The target is a bacterial PhoU domain-containing protein. The site is a stretch of helical surface where the hydrophobic L91, F94 and L95 lie beside the polar H84, N87 and E90.

Target sequence: MKPYIDLPMMADTVQLMLKESLDAFVKEDVAMARKVTKDDQKVDQLLDQIFRELLTYMMQDMRTISRATRVLFISKYLERMADHAVNIAELVIFLVEGKIIRHSKDPQE

The binder is a nanobody (VHH), numbered sequentially rather than by an antibody scheme.

Starting sequence: QVQLQESGGGLVQAGGSLRLSCAASGRTENLTFMGWFRQAPGKEREFVAAVTLSLGSTYYADSVKGRFTISRDNAKNTVFLQMNSLKPEDTAVYYCAGLLKDRDGGSRTYEIYWGKGTQVTVSS

Backbone model:
């Protein structure tokens, strides 16, 4: 029951992260990129919660294994999509902040 | 704290090749990106290439795409920049850079660490 609610919430979060990571890349928006990296915590928490709840379900009723396993695969796929969004966001941070030469600590000094 | 050490720079004829290496040491477990920037005399530092240490995705500046290849070792502590078909305009100091993610304080912050640079000179 709980994973039935958590999985759509996870999907919505990942979809927004993908949209925002691409928008941050086009606009060179570091603040938006940082938001994407923070939102990944929600995805990680939902994945952990879904995993534990589905394992409990399967241990209590072996007839649930097939359906619970499919939900776990879907949730893992969503987590991998979030990883791609995070990589894009991190690229934005790397590109934009890498162009800024840091004073006094820059190795060229 | 992460230390980056470049190697492989030098003098090469136009059309030639060089391979740069960058070894990361120290607290490397949170390193998310490694890559290369370069700075020619009188010019601003510019991005050259990067690789993600999680997914292995690669990114290149338009000026080097098709000529340069970034790669990493299996331990993700060393990245390489294979530079082919070198041109005089590739002459610069090449800096290794690493993006470190700090997650231990409960806040996601990022910091860029820099190597000391290695000179690449391409003569005609």
């Amino acid at each position: 029951m709980k994973p039935y609610i958590d999985l759509p919430m996870m999907a919505d979060t990942v979809q927004l992260m993908l949209k925002e990571s691409l928008d941050a890349f086009v606009k060179e928006d570091v603040a938006m990129a940082r938001k994407v990296t923070k939102d990944d915590q929600k995805v990680d928490q939902l994945l952990d919660q879904i995993f534990r709840e589905l394992l409990t379900y399967m241990m209590q009723d072996m007839r649930t294994i097939s359906r619970a396993t499919r939900v776990l695969f879907i949730s893992k796929y969503l987590e991998r999509m979030a990883d791609h969004a995070v990589n894009i966001a991190e690229l934005v941070i790397f590109l934009v902040e890498g162009k800024i030469i840091r004073h006094s600590k820059d190795p060229q000094e | 704290q992460v230390q980056l050490q470049e190697s492989g720079g030098g003098l090469v004829q136009a059309g030639g090749s060089l391979r740069l290496s960058c070894a990361a040491s120290g607290r490397t477990e949170n390193l998310t990106f490694m890559g290369w920037f370069r700075q020619a005399p009188g010019k601003e530092r510019e991005f050259v290439a990067a690789v993600t240490l999680s997914l292995g995705s690669t990114y290149y500046a338009d000026s080097v795409k098709g000529r340069f290849t970034i790669s990493r070792d299996n331990a993700k502590n060393t990245v390489f920049l294979q530079m082919n078909s070198l041109k005089p305009e590739d002459t610069a100091v090449y800096y290794c850079a690493g993006l470190l993610k700090d997650r231990d304080g409960g806040s996601r912050t990022y910091e860029i660490y820099w190597g000391k640079g290695t000179q690449v000179t391409v003569s005609s």

All structures and effects on binding here are a model's predictions, not measurements. Each variant is built on and compared with the best design so far, called the template. Changes always refer to binder residues.

## Y59E/Y110N

Y59 in CDR2 rests on the target's L91, while Y110 in CDR3 contacts T37 and I93 and hydrogen bonds to E90. This variant is predicted to be a much weaker binder than the template. No reliable binding pose emerges, plausibly because two broad aromatic surfaces give way to smaller polar groups.

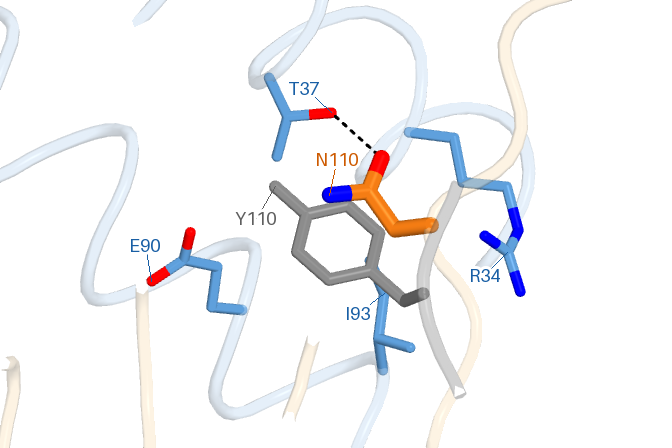
Y110N near target R34, T37, E90 and I93, with the old side chain gray, the new one orange and target residues blue. Each close-up shows one of several predicted models, with close polar atoms joined by dashes; the discussion ignores those that don't recur across predictions.

## L31I/L55F

L31 in CDR1 makes no lasting target contact, and L55 in CDR2 lies against the target's H84 and N87. With these changes, the binder is predicted to bind more tightly. I31 stays out of contact, while F55 also reaches D83, so the ring's wider coverage is the likelier cause. Both changes enter the template.

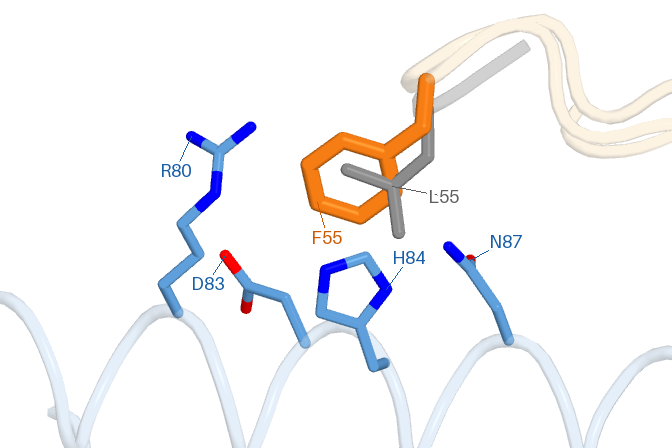
L55F beside target R80, D83, H84 and N87.

## T32V/E111T

T32 in CDR1 sits against the target's E90, and E111 in CDR3 has no consistent partner. Binding is expected to stay about level, so the template stands. V32 keeps the same contact and T111 gains none, suggesting that the hydroxyl at 32 is dispensable.

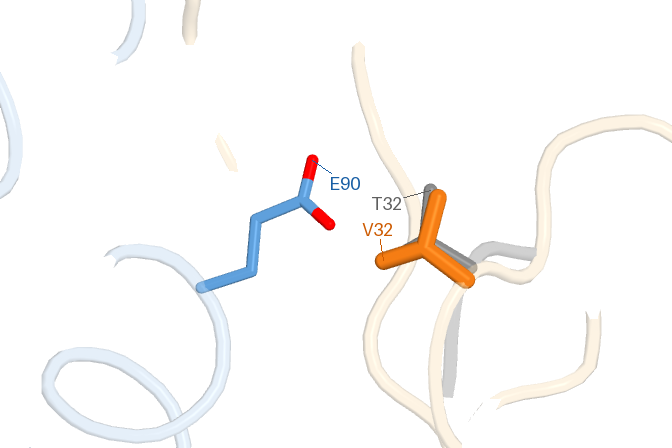
T32V beside target E90.

## G98P/Y110K

The binder's G98 in CDR3 grazes the target's F94, and Y110 contacts T37, E90 and I93. This pair is likely a major setback. The model cannot place the binder confidently. Lysine could in principle pair with E90 but lacks tyrosine's flat face, and proline may distort the loop's base.

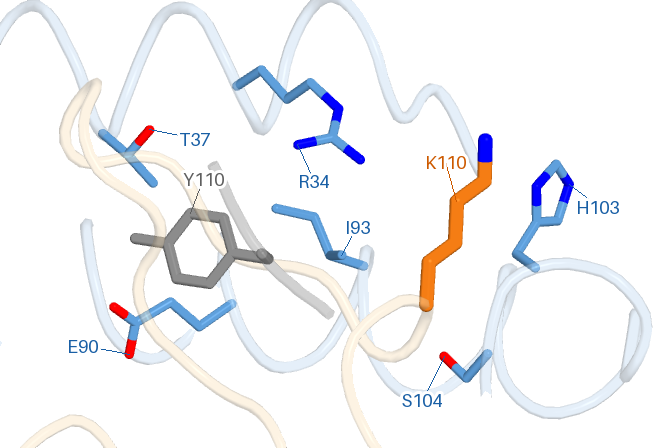
Y110K laid onto the template's pose, near target R34, T37, E90 and I93.

## G98Y/G106A

These CDR3 glycines just brush the target, G98 at F94 and G106 at Q41. If tested, the variant should come out about level with the template, which is kept. Y98 still only grazes F94, A106 brushes K38, and the binder's Y59 gains a hydrogen bond to N87. The new ring probably points away from the interface.

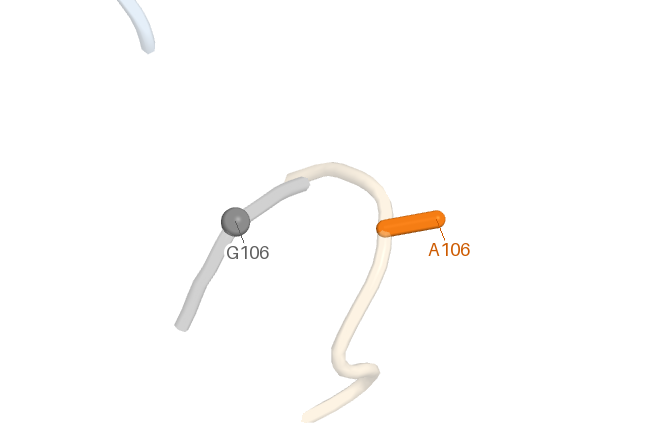
G106A with the template laid onto the new pose, and no target residue near enough to draw.

## L99R/S107E

In CDR3, L99 lies against the target's E90 and F94, while S107 skims Q41. The variant is a far weaker binder in the prediction, with no dependable pose. Arginine may bring charge into a snug hydrophobic contact, and E107 could be repelled by the target's nearby D40.

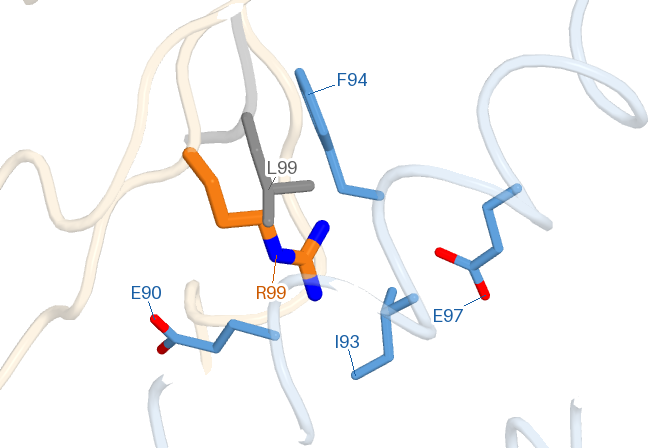
L99R among target E90, I93, F94 and E97.

## F55I/G98R

F55 covers the target's D83, H84 and N87, and the binder's G98 grazes F94. With this pair, the binder is expected to bind less tightly. I55 loses D83 and only skims the other two, while R98 stays marginal. The lost ring is the simplest explanation, though the added charge could contribute.

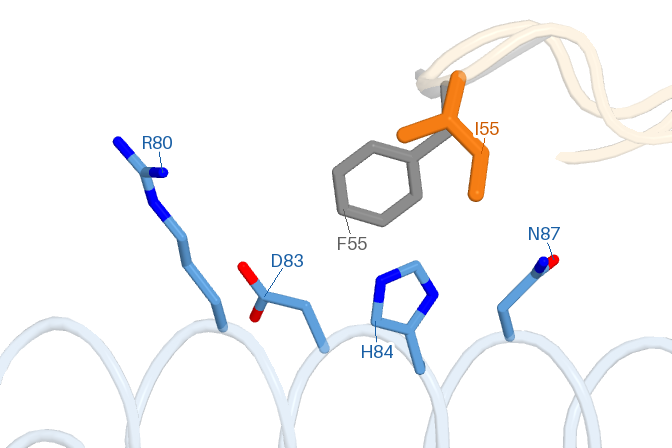
F55I beside target R80, D83, H84 and N87.

## A97T/L99M

Both CDR3 residues press on the target's F94, and L99 also meets E90. Binding is expected to fall sharply. Even these modest changes leave no convincing pose, hinting that the fit around F94 depends on shape as well as hydrophobicity.

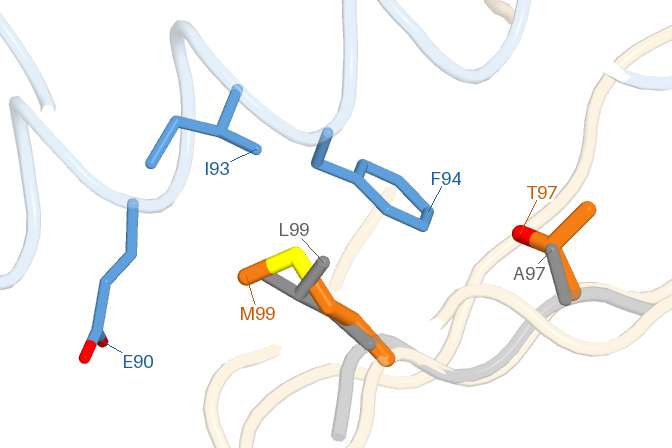
L99M and A97T near target E90, I93 and F94.

## F55T/L99N

F55 spans the target's D83, H84 and N87, and L99 contacts E90 and F94. This is likely a large step backward. The binder finds no reliable placement, presumably because small polar side chains strip nonpolar packing from two separate patches.

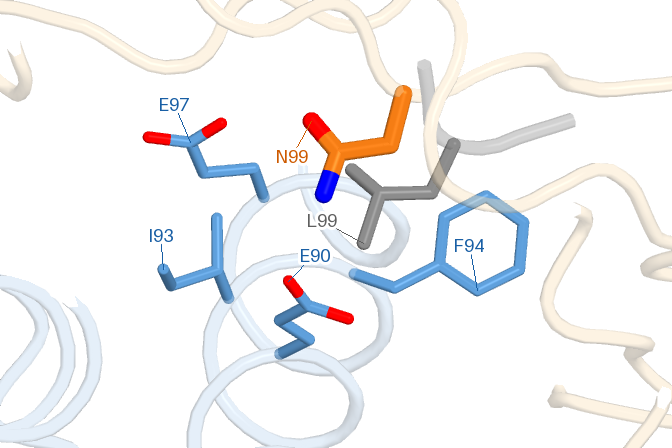
L99N among target E90, I93, F94 and E97.

## F33W/S54R

F33 in CDR1 lies across the target's N87, E90, L91 and F94, while S54 in CDR2 hardly reaches N87. If tested, this variant should come out far ahead, and it becomes the template.

W33 keeps all four contacts and adds hydrogen bonds to N87, including its backbone. R54 forms a salt bridge with D83, and the binder's Y59 now also meets F25 and L95. Tryptophan's ring NH offers a donor that phenylalanine lacks, and arginine has the reach and charge for D83. Both plausibly help, but their shares cannot be separated.

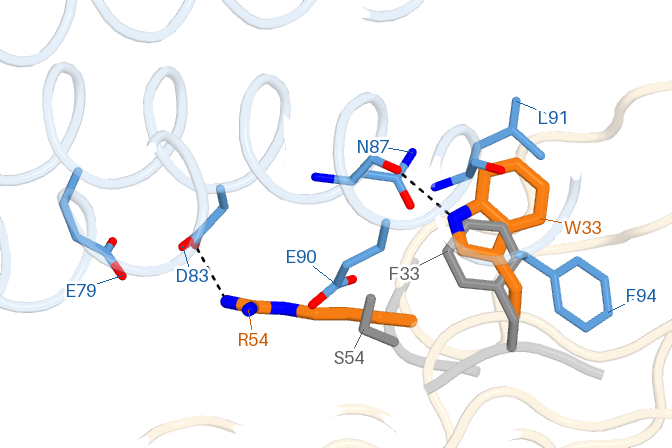
F33W and S54R with target D83, N87, E90, L91 and F94.

## T32P/G35Y

In CDR1, T32 touches the target's E90 and G35 just reaches F94. The variant is predicted to bind far more weakly than the template, and no clear pose forms. Tyrosine may fill space that F94 needs, while proline could bend the backbone next to W33.

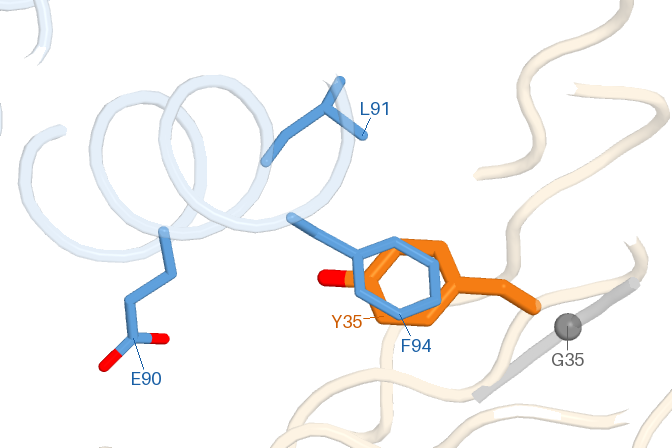
G35Y laid onto the template's pose, near target E90, L91 and F94.

## G35Y/F55Y

G35 borders the target's F94, and F55 covers D83, H84 and N87. With these changes, the binder is predicted to bind much less tightly. Again there is no trustworthy pose. G35Y is shared with the previous variant, making crowding at F94 the main suspect and leaving the effect of Y55 unknown.

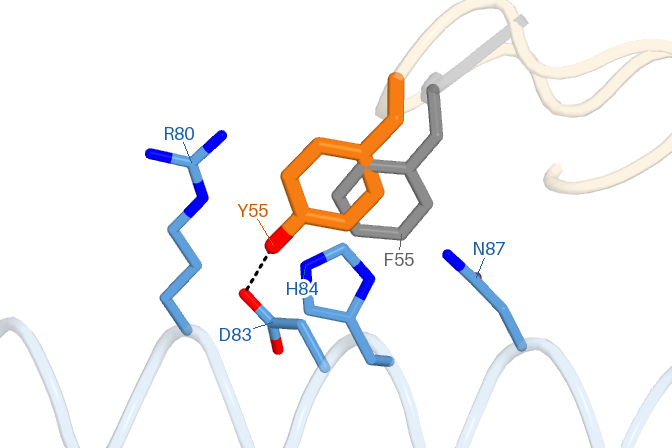
F55Y beside target R80, D83, H84 and N87.

## W33F/R54I

W33 hydrogen bonds to the target's N87 and contacts E90, L91 and F94, while R54 pairs with D83. Binding is expected to drop steeply. F33 retains only E90, L91 and F94, I54 has no lasting contact, and the binder's Y59 loses F25 and L95. This supports the value of the polar links to N87 and D83, again without separating them.

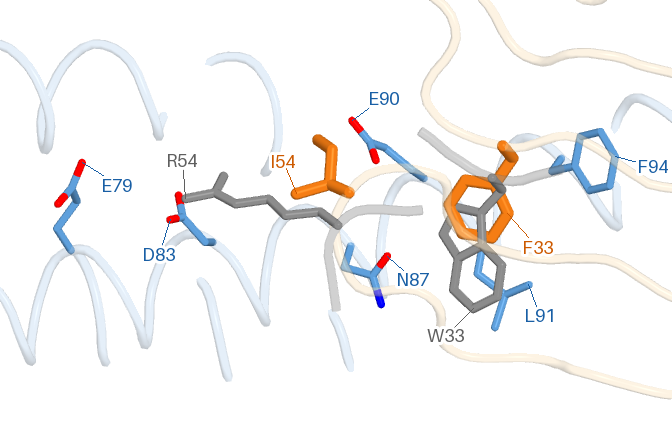
W33F and R54I with target D83, N87, E90, L91 and F94.

## G98L/G106A

The binder's G98 and G106 graze the target's F94 and Q41, respectively. This pair is likely a wash, so the template stays. L98 remains marginal, A106 loses contact, and the binder's L99 picks up I93. As with tyrosine, extra bulk at 98 seems to add little useful surface.

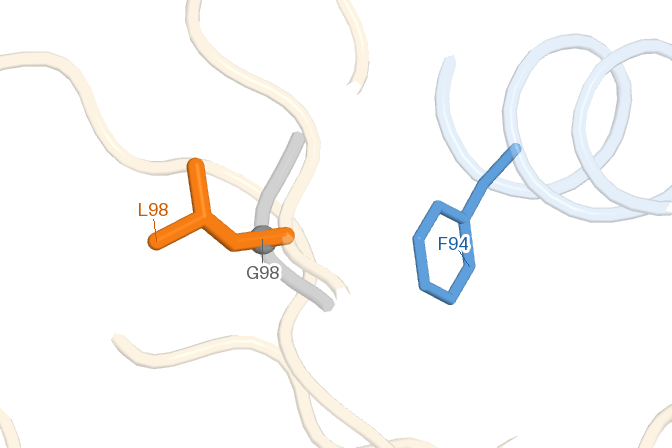
G98L near target F94.

## A97W/G98L

The binder's A97 sits directly against the target's F94, which its neighbor G98 only skims. If tested, the variant should finish far behind the template. It has no credible pose. Since G98L was just tolerated, the likely cause is tryptophan overfilling the space at 97.

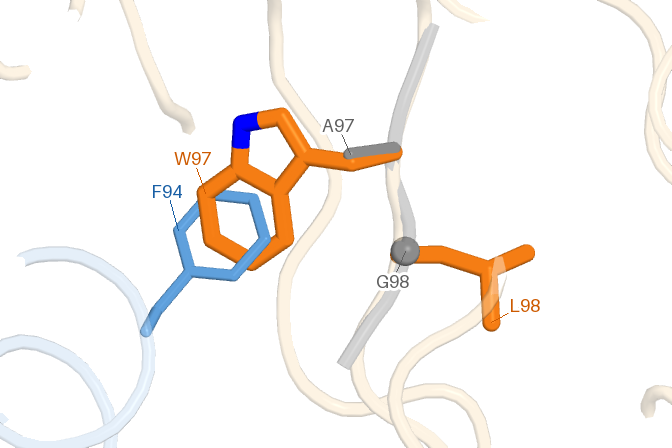
A97W and G98L laid onto the template's pose, near target F94.

## G35A/L99H

G35 lightly touches the target's F94, and L99 rests on both F94 and E90. The variant is a much weaker binder by prediction, with no settled pose. Histidine is more polar and differently shaped than leucine, and even a methyl at 35 may crowd F94, so either could be responsible.

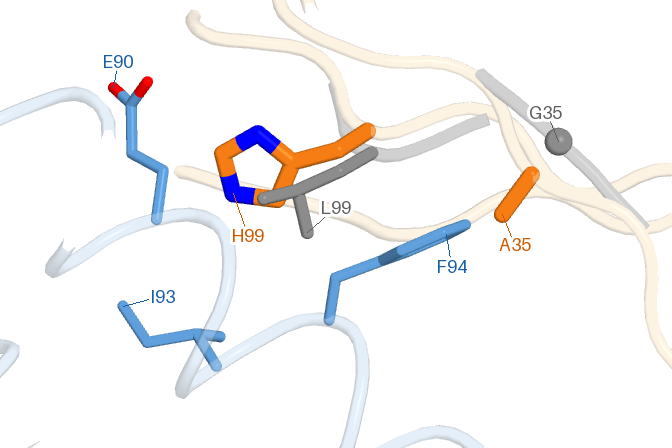
L99H and G35A laid onto the template's pose, near target E90, I93 and F94.

## T52S/K101R

T52 in CDR2 lies against the target's N87. K101 in CDR3, which began in a salt bridge with E90, barely reaches it in this template. With these changes, the binder is expected to bind more tightly, and both are kept.

S52 hydrogen bonds to N87, and R101 restores the salt bridge to E90. The binder's S57 also gains a hydrogen bond to N87, and its R108 settles against T37 and D40. Losing a methyl may free the hydroxyl at 52 to orient better, while arginine's broad charged tip suits a carboxylate. Either or both could explain the gain.

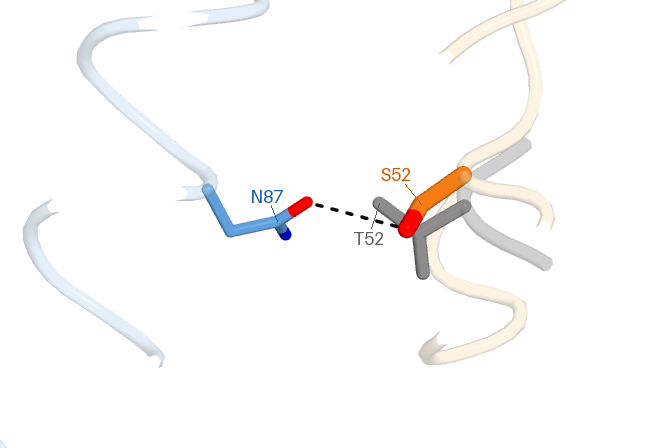
T52S beside target N87.

## The resulting design

The best design carries L31I/F33W/T52S/S54R/L55F/K101R. It is predicted to bind far better than the start, with a confidently modelled interface.

Final sequence: QVQLQESGGGLVQAGGSLRLSCAASGRTENITWMGWFRQAPGKEREFVAAVSLRFGSTYYADSVKGRFTISRDNAKNTVFLQMNSLKPEDTAVYYCAGLLRDRDGGSRTYEIYWGKGTQVTVSS

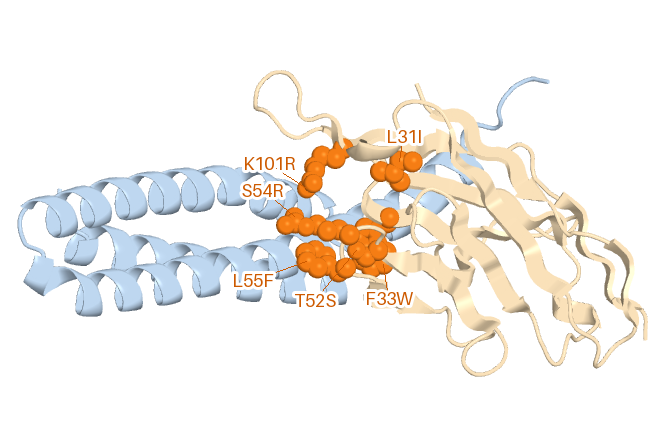
The final complex, with the target pale blue, the binder pale orange and side chains that differ from the start as orange spheres.

## What this target wants

The predictions favor a close hydrophobic fit around the target's F94, supplied by the binder's W33, F37, A50, A97, L99 and I112. Aromatics cover the surrounding surface, with F55 at H84, Y59 at F25, L91 and L95, and Y110 at T37, E90 and I93.

They also favor polar partners beside that core: hydrogen bonds to the target's N87 from W33, S52 and S57, and arginines at binder positions 54, 101 and 108 for the target's D83, E90 and D40.

Avoid enlarging the binder's G35 or A97, replacing L99, or giving up the rings at 55 and 110. Every variant doing so is predicted to bind worse, although each carries a second change. Valine at 32, tyrosine or leucine at 98, alanine at 106 and threonine at 111 look tolerated but bring no predicted gain.